# Substitutions in a minibinder against a DUF5625 domain-containing protein

The target was a DUF5625 domain-containing protein from Hydrogenophaga.

Target sequence, possibly one domain of the protein: MLTAPLRIPMPLDKAGHKIDVTFDVPPPPKVSHSTGYFLGLRVLFAPSDPDRKIATIDAHPVEVRVTLHRMQDGKEVPVKIWNRVDVAKGYEPSRFESFSLRDGIAISRGSFSEHSGAPPGTPDASTYVVVFGGPGEQGPGRYRLRLETLKDIPQLKGFKAFLAYERGPDR

Starting binder sequence: MFDEKDVKEFFKKLKEFREKVKKAKSIEEVKEDIIDFQVARRRFLRKNGIKFTEKHYISFELLVKLTKEAKDEEEIFRVLSKR

All structures and binding effects described here were computed, and none were measured.

## Helices 2 and 3 and the loop between them

The first mutant combined V39W and L66Q. Binder V39, in helix 2, had rested against target D51 and R52, and L66, in helix 3, against target Y91. The pair greatly weakened predicted binding, so the starting design remained the parent, the best design so far. No reliable model of the complex emerged. Tryptophan may have been too bulky, or glutamine too polar to replace leucine against an aromatic ring.

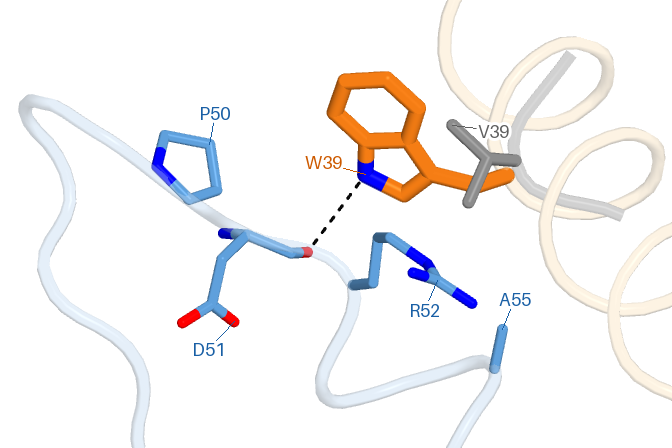
V39W is shown near target P50, D51, R52 and A55, with the old side chain gray, the new one orange and target residues blue. In every panel, a dashed line is a polar contact in that particular model; a bond that most other predictions lack is treated as absent in the text.

The next mutant carried I35M, E54M, F60Y and L62F. Binder I35 had contacted target A55 and A59, and loop residue E54 had formed salt bridges with target R84 and R171. In helix 3, F60 had lain against target D58 and A59, while L62 grazed target D86, A88 and G90. The predicted effect was much weaker binding, and the parent was kept. The binder could not be placed with confidence. Losing the charge of E54 was one plausible cause among the four changes.

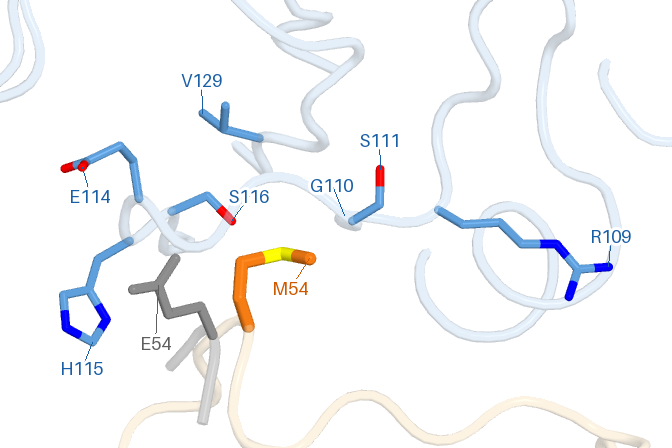
E54M is shown with target R109, G110, S111 and nearby residues.

K31D, V39I, R42W and R78K were tested together. In helix 2, K31 had brushed target A59 and H60, V39 had met target D51 and R52, and R42 had lain against target D51 and I54. Binder R78, in helix 4, had no persistent contact. The modelled complex appeared about as stable as that of the parent, which was retained. Binder I39 and W42 both reached target A55, and W42 and binder F52 met target F112. The wider packing brought no net gain, for reasons the contacts did not reveal.

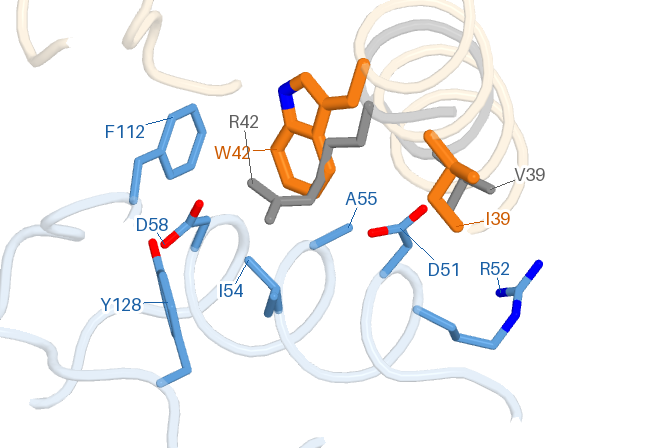
R42W and V39I are shown with target D51, R52, I54, A55 and F112.

## The target's Y91 loop and the surface around A59

L62K was paired with K82R. Binder L62 had only skimmed target D86, A88 and G90, and K82, near the C terminus, had made no lasting contact. These substitutions greatly strengthened predicted binding, and the mutant became the parent. K62 formed a salt bridge with target D86, lay along G90 and Y91, and donated a hydrogen bond to the E92 backbone. Binder R82 met target P93, and the binder's E54 and Y57 gained packing as well. Lysine probably suited a site whose carboxylate and backbone carbonyl leucine could not satisfy, although neither substitution was tested alone.

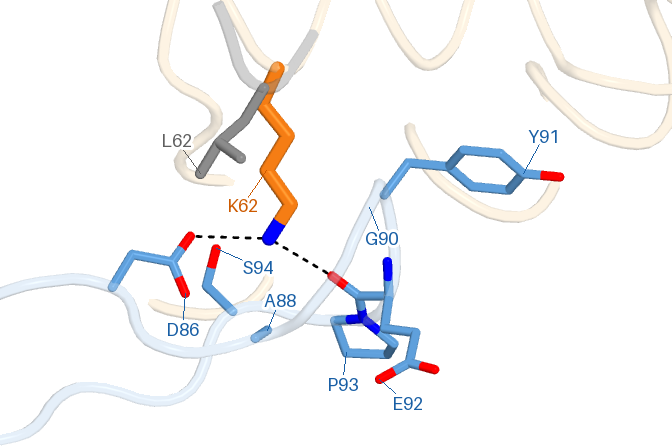
L62K is shown with target D86, G90, Y91 and E92.

K31I and F60N followed. In the new parent, K31 had leaned on target H60, and F60 on target A59 and P61. Their effect was to strengthen computed binding, and both were carried forward. Binder I31 kept the contact with target H60, while N60 formed a hydrogen bond to the backbone of target A59. A small amide may have matched this accessible backbone better than a phenyl ring did, but the isoleucine could also have contributed.

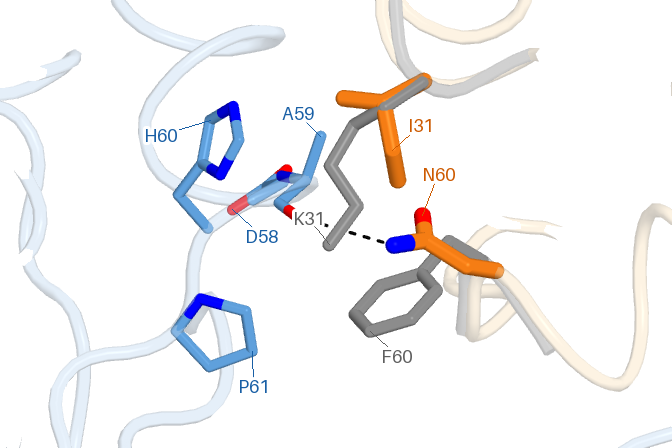
F60N and K31I are shown with target D58, A59, H60 and P61.

Y57F was combined with S81T. Binder loop residue Y57 had contacted target R109 and F112, whereas S81, in helix 4, had no steady partner. The predicted complex appeared about as stable as the parent's, and neither change was adopted. F57 lay against target D58, R109 and G110, and binder E54 lost its contact with target F96. The result suggested that the tyrosine hydroxyl was dispensable.

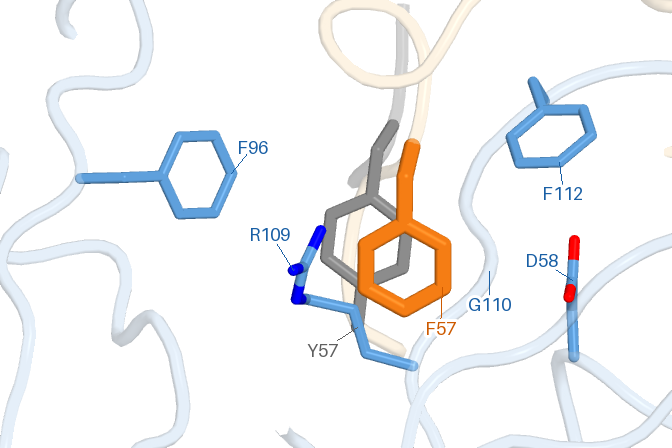
Y57F is shown with target D58, F96, R109, G110 and F112.

Another mutant carried I31L and K62R. Binder I31 had touched target H60, and K62 had engaged target D86, Y91 and the E92 backbone. The pair left predicted binding essentially unchanged, and the parent stood. L31 still met target H60. R62 preserved the salt bridge and added hydrogen bonds to target S94 and the G90 backbone, but binder E75 lost its hydrogen bond to target Y91. Either long cation seemed able to serve at position 62.

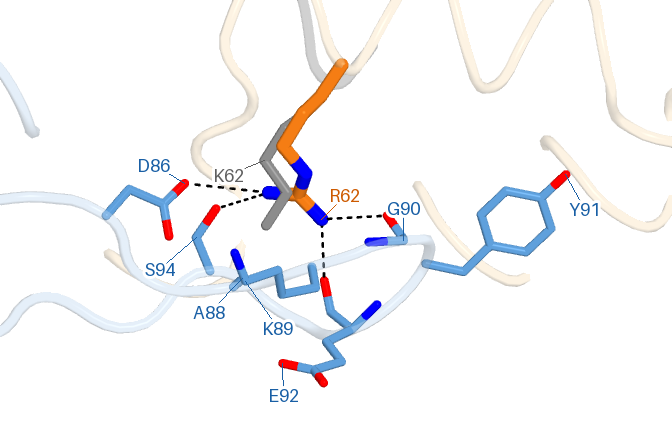
K62R is shown with target D86, A88, G90, E92 and S94.

## Helix 2 and the target's charged patch

I31M was tested with D36L. Binder I31 had rested on target H60, and D36 had formed a salt bridge with target R52. The computed effect was a large loss of binding, and the mutant was discarded. It gave no dependable bound arrangement. Because position 31 accommodated several other side chains, removal of the acid facing target R52 was the likelier cause.

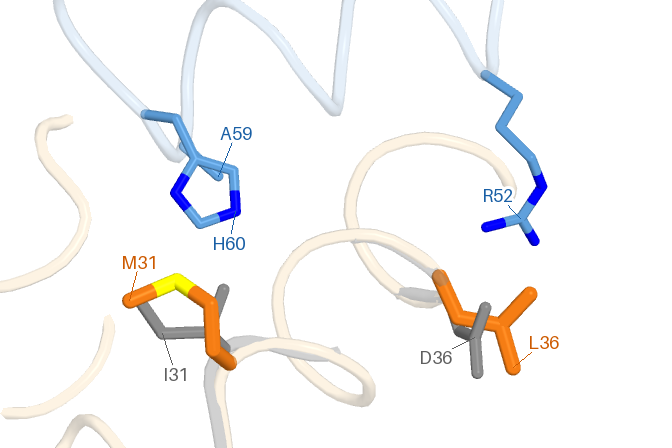
D36L and I31M are shown with target R52, A59 and H60, with the mutant laid onto the parent's pose.

I31V and R43E came next. Binder I31 had contacted target H60, and R43 had made salt bridges with target D49 and D51. The modelled complex appeared about as stable as that of the parent, which was kept. V31 only grazed target A59 and H60, and E43 scarcely reached target D51. Binder Y57 and N60 gained packing on target D58 and A59, respectively. The R43 salt bridges may have contributed little, as is common for solvent-exposed pairs, or the new packing may have offset their loss.

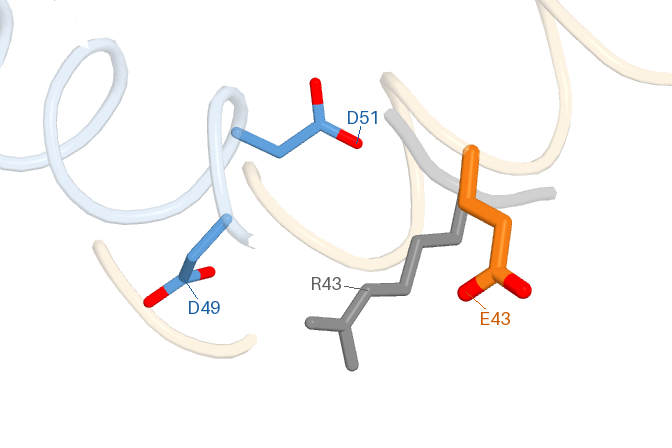
R43E is shown with target D49 and D51.

D3S, F37L, R42M and T53G were introduced together. Binder R42 had lain against target I54 and paired with target D58, and loop residue T53 had brushed target F112. Binder D3 and F37 had no regular contacts. The set strengthened predicted binding and gave the new parent. M42 fitted against target D51, I54 and A55. G53 lightly touched target S111, with which binder E54 gained packing and a hydrogen bond between backbones. Flexible, nonpolar methionine may have suited the small hydrophobic patch, and glycine may have let the loop approach the target strand, but the contributions were not separated.

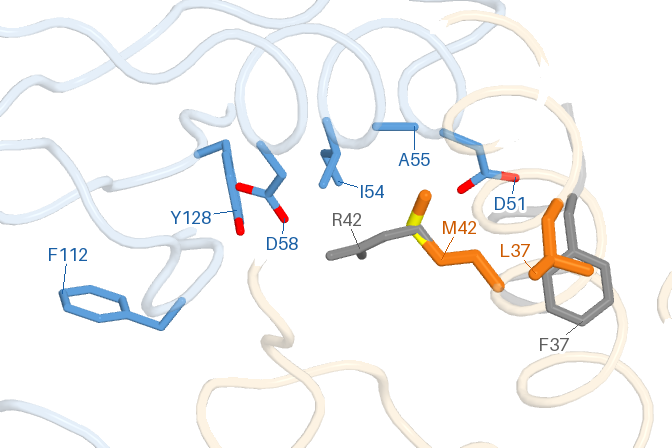
R42M and F37L are shown with target D51, I54, A55 and D58.

The following mutant carried M42D, K55E, N60S and R82Q. Binder M42 had covered target D51, I54 and A55, and loop residue K55 had skimmed target S94. N60 had hydrogen-bonded to the backbone of target A59, and R82 to that of target Y91 and E92 while resting on P93. The effect was to weaken predicted binding, and the parent was retained. D42 sat close to the like charge of target D51, S60 and Q82 lacked their predecessors' hydrogen bonds, and E55 made only glancing contacts. Repulsion at position 42 was a likely contributor, possibly compounded by the lost bonds.

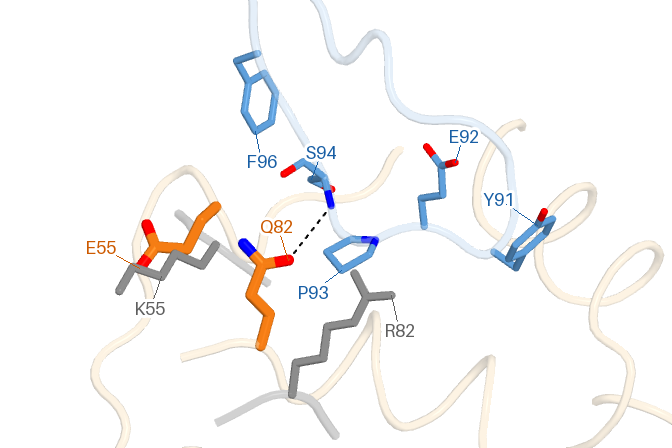
R82Q and K55E are shown with target Y91, E92, P93, S94 and F96.

## Contacts around target R52 and Y91

I31V, D36E, Y57F and E75S were combined. Binder I31 had met target H60, D36 had paired with target R52, and Y57 had lain across target D58, R109 and G110. E75, in helix 4, had packed against and hydrogen-bonded to target Y91. The computed complex appeared about as stable as the parent's, and the changes were not kept. V31 and F57 preserved their contacts, E36 retained the salt bridge, and S75 touched target Y91 without the hydrogen bond. At position 36, charge seemed to matter more than length.

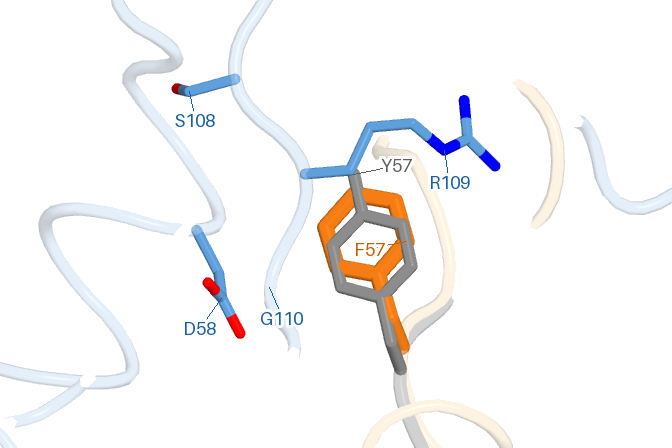
Y57F is shown with target D58, S108, R109 and G110.

A further mutant carried I34M, I35F, R46H and L66W. In helix 2, I34 had grazed target A59, I35 had nestled among target R52, A55, T56 and A59, and R46 had formed a salt bridge with target D51. Binder L66 had rested on target Y91. The set sharply weakened predicted binding and was dropped. No trustworthy placement of the binder was obtained. Aromatic rings at 35 and 66 may have crowded the interface, and mostly neutral histidine would probably not have sustained the salt bridge.

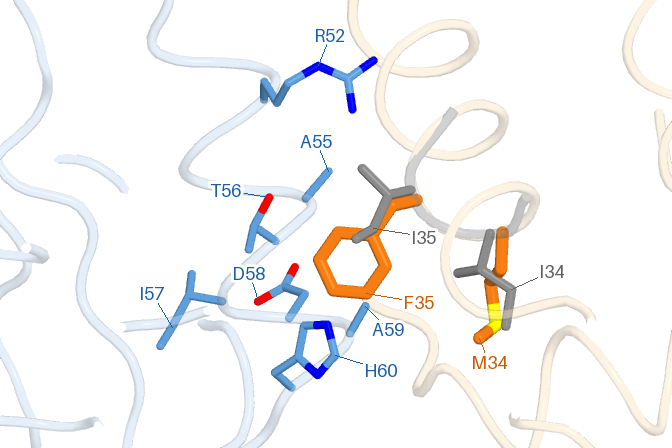
I35F and I34M are shown with target R52, A55, T56 and A59, with the mutant laid onto the parent's pose.

K71R was paired with R82K. Binder loop residue K71 had lightly touched target Y91, while R82 had hydrogen-bonded to the backbone of target Y91 and E92 and leaned on P93. The predicted effect was to leave binding much as it was, and the parent stayed. R71 had no persistent contact and K82 only brushed target P93, suggesting that the hydrogen bonds of R82 added little.

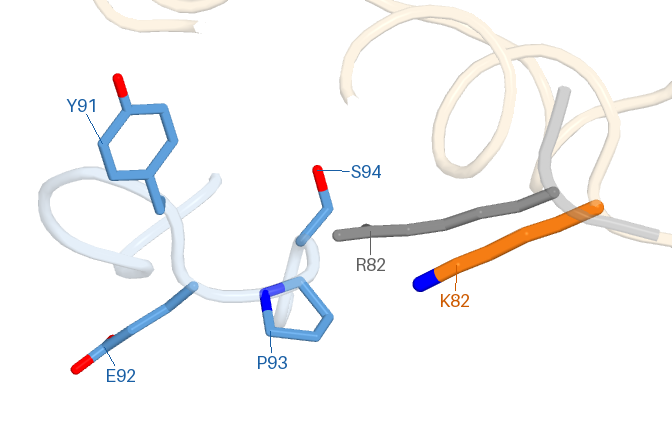
R82K is shown with target Y91, E92, P93 and S94.

E69Q was tested with R82E. The backbone of binder E69, in helix 3, had hydrogen-bonded to target Y91, and R82 had engaged target Y91, E92 and P93. The modelled complex appeared about as stable as that of the parent, which was retained. Q69 lay against target Y91, binder A70 lost its contacts there, and E82 found no steady partner. Binder K62 gained a hydrogen bond to target S94. Tolerance of both lysine and glutamate at 82 suggested that L62K had supplied most of the earlier gain from L62K and K82R.

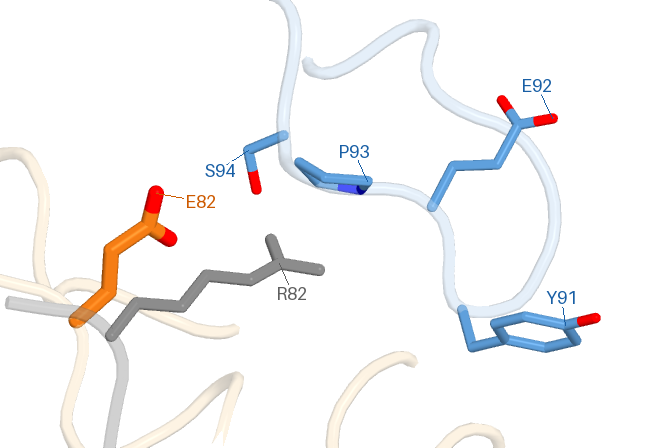
R82E is shown with target Y91, E92, P93 and S94.

## The interface as a whole

The best design carried D3S, K31I, F37L, R42M, T53G, F60N, L62K and K82R. It was predicted to bind far better than the starting design, and its interface was modelled with confidence.

Final binder sequence: MFSEKDVKEFFKKLKEFREKVKKAKSIEEVIEDIIDLQVARMRFLRKNGIKFGEKHYISNEKLVKLTKEAKDEEEIFRVLSRR

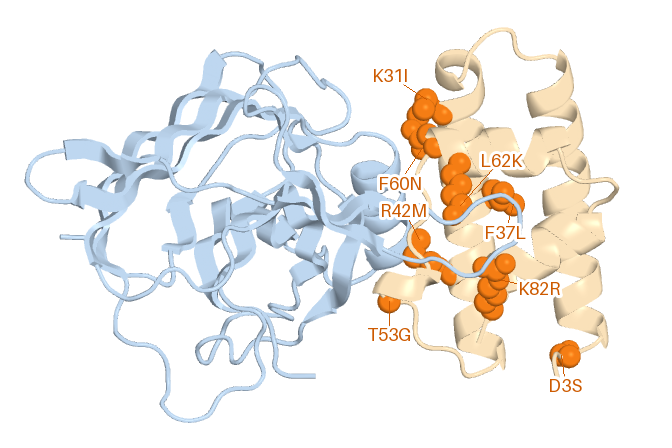
The final complex is shown with the target pale blue, the binder pale orange and side chains that differ from the start as orange spheres.

The predictions most clearly favored lysine or arginine at binder position 62, reaching target D86 and the E92 backbone. Along helix 2, they favored an acid at 36 facing target R52, moderately sized aliphatic residues at 35 and 39, and methionine at 42 against target I54 and A55. The preferred design also placed R46 against target D51, N60 against the backbone of target A59, and L66 against target Y91. Its connecting loop offered glycine at 53, glutamate at 54 for target R84 and R109, and an aromatic ring at 57. Binder positions 31, 43, 75 and 82 were more permissive.

The predictions disfavored mutants with an acid at 42 beside target D51, bulky aromatics at 35, 39 or 66, or loss of the charge at 36, 46 or 54. Every mutant combined substitutions, so these preferences for individual positions remained inferences.